The target is a putative ATP-dependent zinc protease domain-containing protein from unclassified Euryarchaeota, and the sequence shown may be a single domain of it.

Target sequence: MVSERRQQPARTSIGVIEEVTLRGSKGDIRVLARIDTGAARTSLDTDLAARAGLGPVFDRVRVRAAAAHEPEERDVVDARVVIAGREFDVAVAITDRKDMRYHMIVGMDILRDSGFLVDPSKGNGRENEGKRPRRNP

Its site takes in strand residues F58, D59, R60, V61, V76, D78, V90 and A91, loop residues A40, R41, P56 and V57, and D109 on a helix. The binder is a nanobody, numbered sequentially along its chain, with binding loops CDR1, CDR2 and CDR3.

Starting nanobody: QVQLVESGGGLVRTGGSLRLSCAASGSTSSLYVFKWYRQAPGLQREWIATITRDGTVYYASSVEGRFTGSRENEETVYLYLNNLEPEDTAVYYCEVLVNGGLKRYWGQGTQVTVSS

The two are predicted to dock like this:
Amino acid sequence: MVSERRQQPARTSIGVIEEVTLRGSKGDIRVLARIDTGAARTSLDTDLAARAGLGPVFDRVRVRAAAAHEPEERDVVDARVVIAGREFDVAVAITDRKDMRYHMIVGMDILRDSGFLVDPSKGNGRENEGKRPRRNP
Amino acid sequence: QVQLVESGGGLVRTGGSLRLSCAASGSTSSLYVFKWYRQAPGLQREWIATITRDGTVYYASSVEGRFTGSRENEETVYLYLNNLEPEDTAVYYCEVLVNGGLKRYWGQGTQVTVSS
Repeated sequence: MVSERRQQPARTSIGVIEEVTLRGSKGDIRVLARIDTGAARTSLDTDLAARAGLGPVFDRVRVRAAAAHEPEERDVVDARVVIAGREFDVAVAITDRKDMRYHMIVGMDILRDSGFLVDPSKGNGRENEGKRPRRNP
Repeated sequence: QVQLVESGGGLVRTGGSLRLSCAASGSTSSLYVFKWYRQAPGLQREWIATITRDGTVYYASSVEGRFTGSRENEETVYLYLNNLEPEDTAVYYCEVLVNGGLKRYWGQGTQVTVSS
């Protein structure tokens, strides 16, 4: 069979929402994460990190949210994350994201050198599958 | 930019010891978190130790009790490898993390070979 793999590899395209596997001491956890080219750092919800068994905390970093006047300190742990079949070792910030739609944000710390192309048209339909529209008062 | 040089690798018999060192040089006096990794042929790189800014050391379970990390100063860390076994044979890499891990620099590695 003639190998189709002699072509230059196409860069892998990912959407704005992707399923990520977190590999930790308590096993693998699959979560939906927002792919955010505007975030410098990958972030995880505190409870999500604990469920995966991530740690120990080895650093603290100051992070400024867009609307915040003062930077906030966040704990940093190592995480092994799998996105689109590729594994990344990354130092991730831990913060309370339980009230956010996505408990994990993938930032430029992963994306910059990943070789991924981010396609904004991907992931939106998936994001709405299995969810019912909320009706606000 | 930061440059890292690992040294101290070599050939040693089972049960032997080595001291690896990692020295940073470069563009800033702010030194950071150092990490040690190893990679055996055909395997993925394995994290083995992290040495924090204040000299606290965290270890992978695979090496805890046998390896000891220390921080000599802001620019240099050591990894003492004791009770070495053939399974410890690998290229050992040092990584320094700058700005809480937003920038990462790697050395070229130092070979450790443990013979029967």

At the start, binder V33, T52 and L97 lie against target F58, and binder Y58 against target P56. Binder K35 and R53 form salt bridges with target D78 and D59, respectively. In CDR3, the backbones of N99 and G100 hydrogen-bond to target R41, and L102 rests against it.

All structures and effects here come from a model's assessment of predicted interfaces, with no experimental confirmation. Each variant carries binder substitutions made on the parent, the best design so far.

## Variant 1: G101 and L102

G101→F and L102→D together send computed binding sharply down, and the parent stays. Binder G101 only grazes target R41 and A91, while L102 leans on R41. The variant cannot be placed reliably, so its contacts are unknown. A ring in place of glycine may distort CDR3, or aspartate may be a poor replacement for leucine's nonpolar surface.

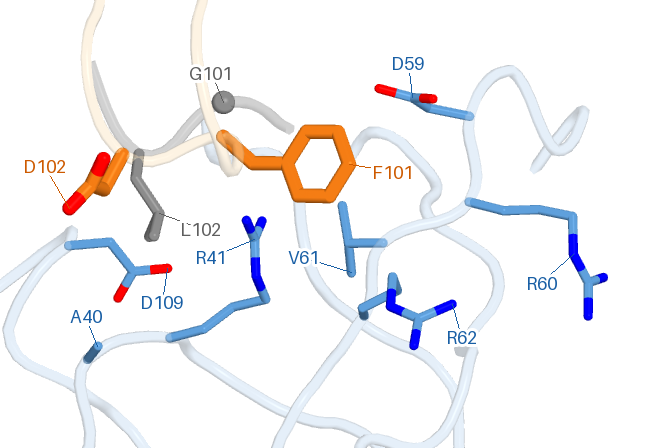
G101→F and L102→D overlaid on the parent's pose, with old side chains gray, new ones orange and target residues, including R41, V61 and D109, blue. Only one of the repeated predictions is pictured each time, with dashes for its possible hydrogen bonds; some don't hold up in repeat predictions, and the text doesn't count them.

## Variant 2: Y58

With Y58→M in CDR2, computed binding goes up. The tyrosine lies against target P56; methionine keeps that contact and also reaches target F58. A flexible nonpolar chain plausibly fits well between the proline and the aromatic ring. Elsewhere, binder N99 gains a further hydrogen bond to target R41. This variant becomes the parent.

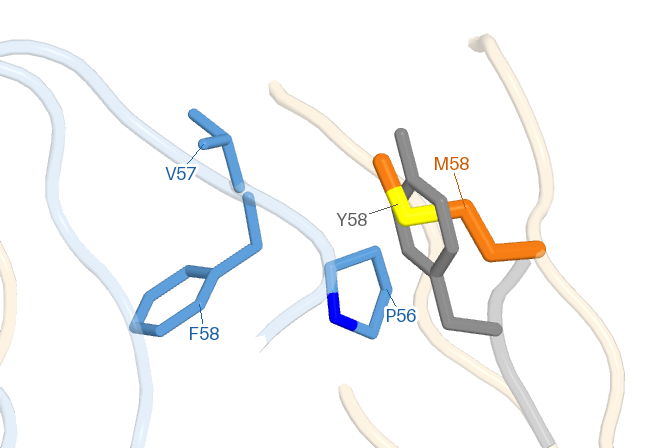
Y58→M beside target P56, V57 and F58.

## Variant 3: N99 and L102

The variant carrying N99→D and L102→D is expected to be a much weaker binder and is dropped. In the parent, N99 hydrogen-bonds to target R41, and L102 sits against target R41 and D109. No dependable pose emerges afterward. Acids might seem natural partners for an arginine, but they are costly to strip of water, and one at position 102 may be repelled by target D109.

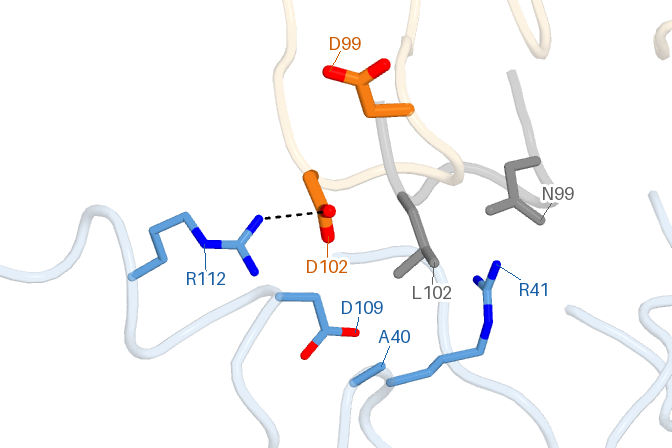
N99→D and L102→D with target A40, R41, D109 and R112.

## Variant 4: T52 and L102

For T52→N with L102→R, the predicted effect is negative, so neither is kept. Binder position 52 trades packing on target F58 for a hydrogen bond to D59. The new arginine still touches target D109 but leaves R41, perhaps through charge repulsion.

The pose also shifts. Binder Y32 gains a hydrogen bond to target D59, while binder W47 meets target F58 and T50 bonds to its backbone. These gains apparently fail to repay the losses, as binder V33 leaves target F58, M58 leaves target P56, and R53 loses its salt bridge.

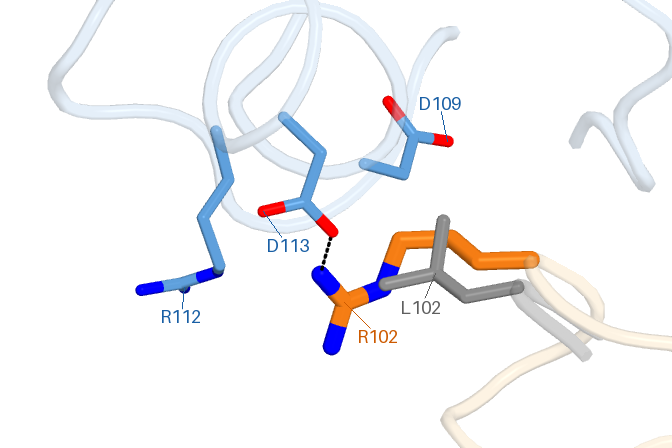
L102→R near target D109, R112 and D113, with the parent overlaid on the new pose.

## Variant 5: L102 and R104

Pairing L102→R with R104→S takes computed binding far down, and the parent stands. Binder L102 contacts target R41 and D109, whereas R104 merely brushes target D78, D89, V90 and A91. The variant's placement is uncertain. A positive charge beside target R41 is a plausible problem, though removing R104 may matter too.

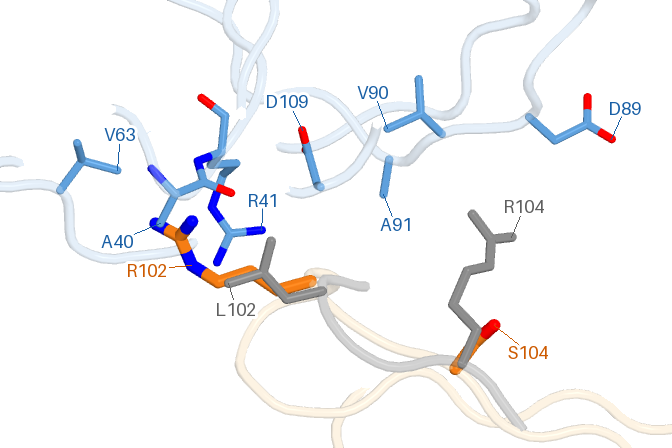
L102→R and R104→S overlaid on the parent's pose, with target residues including R41, D89, A91 and D109.

## Variant 6: R53 and G100

R53→D and G100→I have a strongly negative predicted effect and are discarded. The parent's R53 pairs with target D59, and its G100 backbone bonds to target R41; the variant yields no trustworthy complex. Reversing the charge probably sets acid against acid, and branched isoleucine may resist a loop shape that glycine adopts easily.

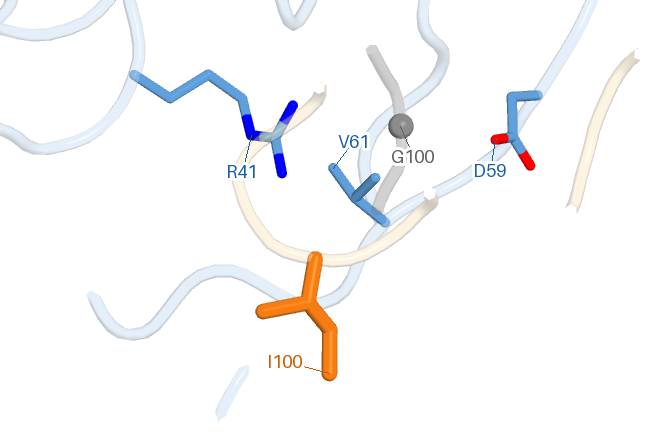
G100→I overlaid on the parent's pose near target R41, D59 and V61.

## Variant 7: L31 and K103

With L31→K in CDR1 and K103→L in CDR3, the nanobody is expected to be a stronger binder. Neither position touches the target consistently, before or after, so the contacts do not explain the gain, and neither substitution can be credited alone. Both pass into the new parent.

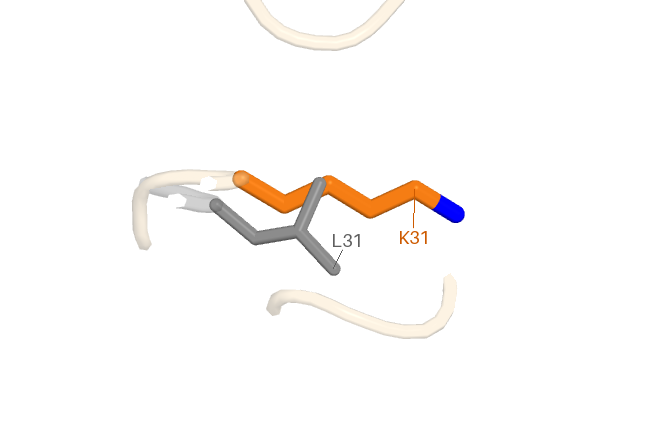
L31→K, with no target residue near enough to draw.

## Variant 8: G100

G100→Q brings computed binding down and is not retained. Glutamine preserves the backbone hydrogen bond to target R41 and adds contact with target V61. However, binder V33 comes off target D59, R53 loses a hydrogen bond to the backbone of target R60, and N99 loses one to target R41. Making room for a side chain here seems to disturb more than the added packing is worth.

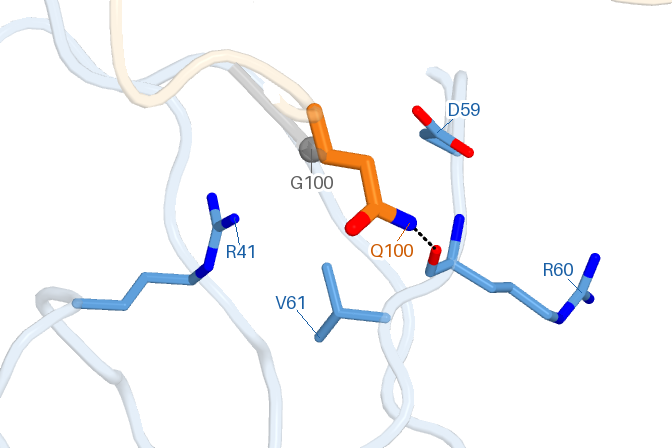
G100→Q with target R41, D59, R60 and V61.

## Variant 9: G100 and L102

When G100→V is combined with L102→T, computed binding goes down steeply, leaving the parent in place. Valine reaches target V61 and V76 but gives up the backbone bond to R41. Threonine hardly meets target D109, where leucine covers both R41 and D109.

Binder R53 gains packing on target D59, and R104 a salt bridge to target D89, yet hydrogen bonds from R53 to the target R60 backbone and from N99 to target R41 disappear. This suggests that the hold on R41 outweighs the new contacts.

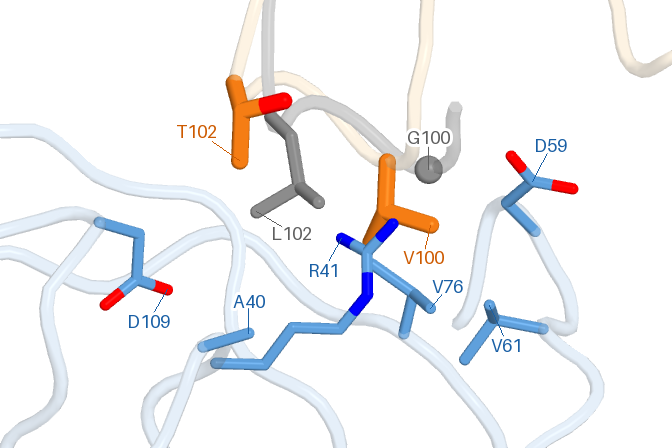
G100→V and L102→T among target residues including R41, V61, V76 and D109.

## Variant 10: K35 and G100

The predicted effect of K35→S plus G100→S is strongly negative, and both are left behind. Binder K35 lies along target F58 and pairs with D78, while G100 bonds to target R41. The variant has no well-defined docking position. Serine lacks lysine's reach and charge, which could explain the drop, although the loss of glycine may contribute.

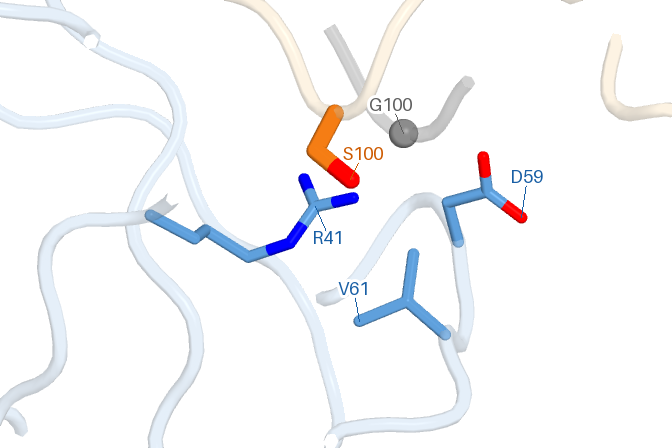
G100→S overlaid on the parent's pose beside target R41, D59 and V61.

## Variant 11: V33

V33→Y alone is expected to give a much weaker binder, so valine stays. Valine touches both target F58 and D59, but tyrosine keeps only F58, and binder R53 loses its bond to the target R60 backbone. The larger ring probably crowds a space suited to a compact side chain.

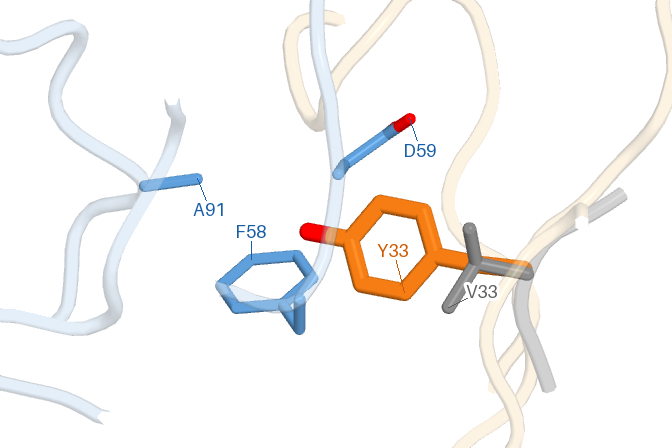
V33→Y with target F58, D59 and A91.

## Variant 12: G100 and L102

With G100→D and L102→Y, computed binding goes far down, and the parent is unchanged. The original residues supply a backbone bond to target R41 and packing against R41 and D109. The new complex is too uncertain to read. Aspartate may alter the loop's turn, or tyrosine may be too bulky for leucine's place.

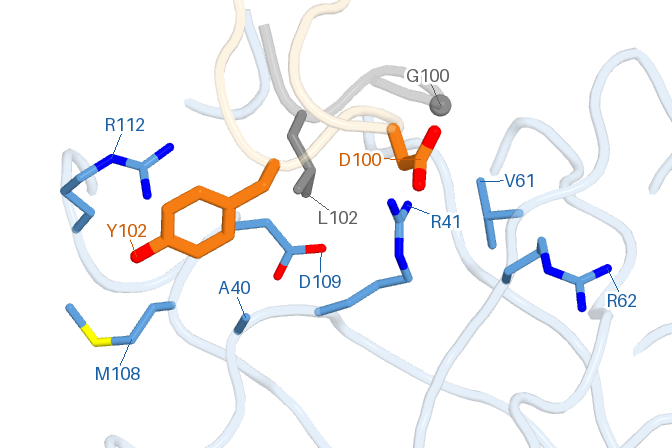
G100→D and L102→Y with target residues including R41, V61, M108 and D109.

## Variant 13: L97 and N99

L97→I and N99→Y have a negative predicted effect and are not carried forward. Isoleucine contacts target F58 just as leucine does. Tyrosine keeps the backbone hydrogen bond to target R41 but loses the additional one that asparagine makes. That loss is the visible candidate, though isoleucine's different branching could also count.

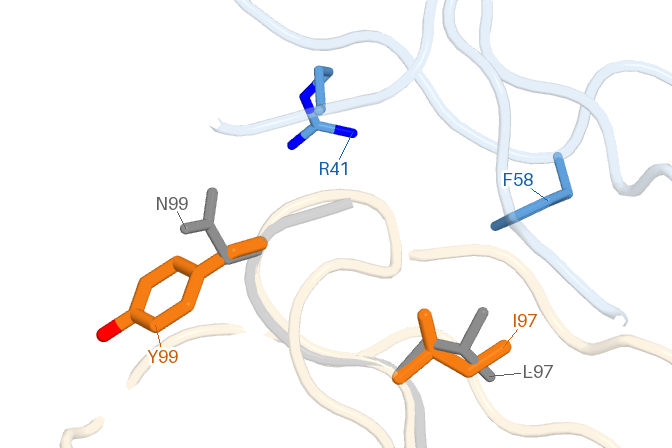
L97→I and N99→Y beside target R41 and F58.

## Variant 14: V33 and R53

Combining V33→Y with R53→T is expected to make a far weaker binder, and the parent remains. Here tyrosine keeps valine's contacts with target F58 and D59 and even hydrogen-bonds to D59. Threonine makes no lasting contact, forfeiting arginine's salt bridge to target D59 and its bond to the R60 backbone. Binder M58 also leaves target F58. The new hydrogen bond appears too little to offset the lost charge pair and packing.

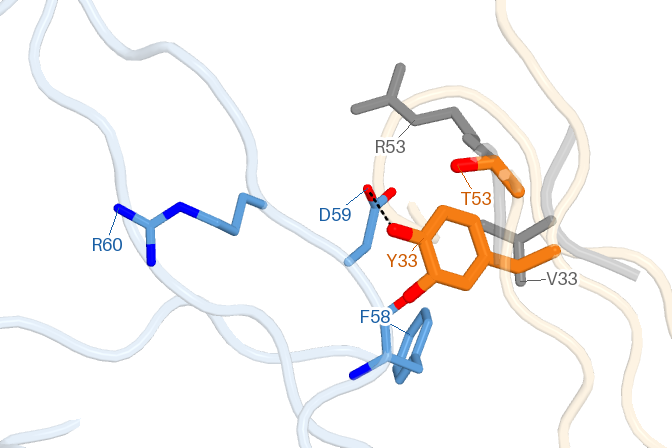
V33→Y and R53→T with target F58, D59 and R60.

## Variant 15: K35

K35→V drives computed binding sharply down, so lysine is kept. Its long chain lies on target F58 and its charged tip pairs with target D78. With valine, the binder finds no reliable position. Since this substitution comes alone, it suggests that a short nonpolar side chain cannot replace that combination of length and charge.

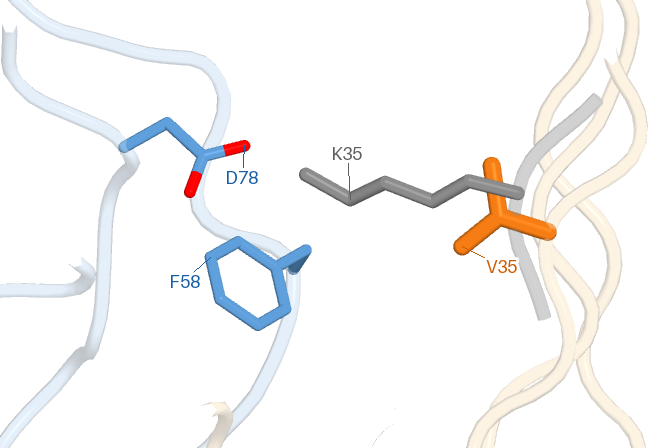
K35→V next to target F58 and D78.

## Variant 16: R53 and M58

For R53→K together with M58→F, the predicted effect is positive. Lysine retains the salt bridge to target D59 and also packs against it, though arginine's bond to the target R60 backbone is gone. Phenylalanine, like methionine, touches target P56 and F58, and its flat ring may fit them more closely. Either substitution could account for the gain, and both enter the parent.

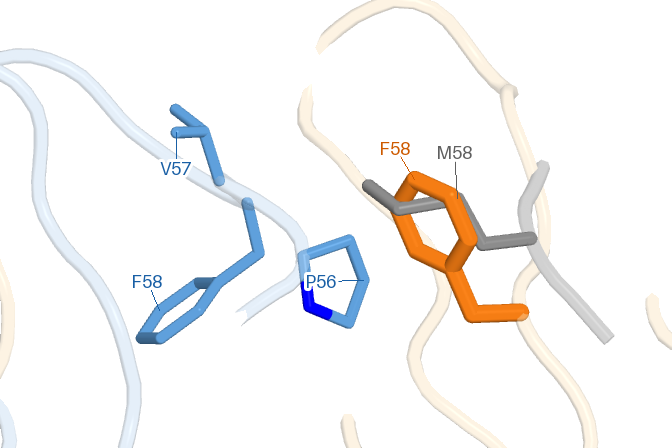
M58→F beside target P56, V57 and F58.

## Variant 17: T28 and T56

T28→I and T56→K leave computed binding essentially unchanged, and the parent is retained. These positions, in CDR1 and CDR2, have no persistent contact with the target in either design, which fits the neutral result.

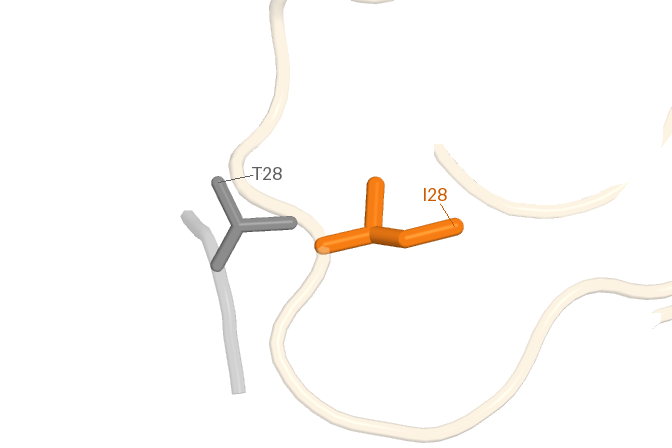
T28→I with the parent overlaid on the new pose and no target residue near enough to draw.

## The resulting design

The best design is variant 16, which differs from the start by L31→K, R53→K, Y58→F and K103→L. It is expected to be a much stronger binder than the starting nanobody, and its interface is predicted with confidence.

Final nanobody: QVQLVESGGGLVRTGGSLRLSCAASGSTSSKYVFKWYRQAPGLQREWIATITKDGTVFYASSVEGRFTGSRENEETVYLYLNNLEPEDTAVYYCEVLVNGGLLRYWGQGTQVTVSS

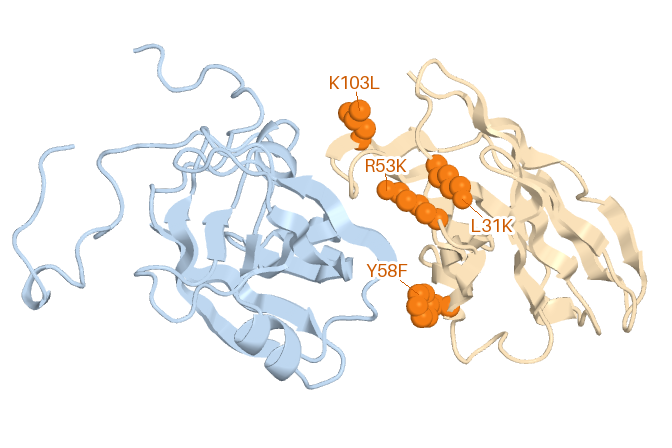
The whole final complex, with the target pale blue, the binder pale orange and side chains that differ from the start as orange spheres.

## What the target wants

The predictions favor close packing around target F58, supplied by binder V33, K35, T50, T52, F58 and L97. Compact valine does better than tyrosine at binder position 33. At binder position 58, the favored designs carry methionine or phenylalanine, nonpolar side chains that span target P56 and F58.

Beside that patch, they favor long, positively charged side chains: lysine at binder position 35 for target D78, and lysine or arginine at 53 for target D59. Every variant that removes either charge fares much worse, although only K35→V tests this alone.

Around target R41, the preferred CDR3 has asparagine at 99 for hydrogen bonding and leucine at 102 for packing. Glycine at 100 is favored too, perhaps for loop shape, since its backbone bond is not among the final design's contacts. Charged, smaller polar and aromatic replacements at 102 all appear in poorer variants, always alongside another substitution.

The predictions argue against bulk at binder position 33, side chains at 100, and new contacts gained at the expense of those with target R41, F58, D59 and D78.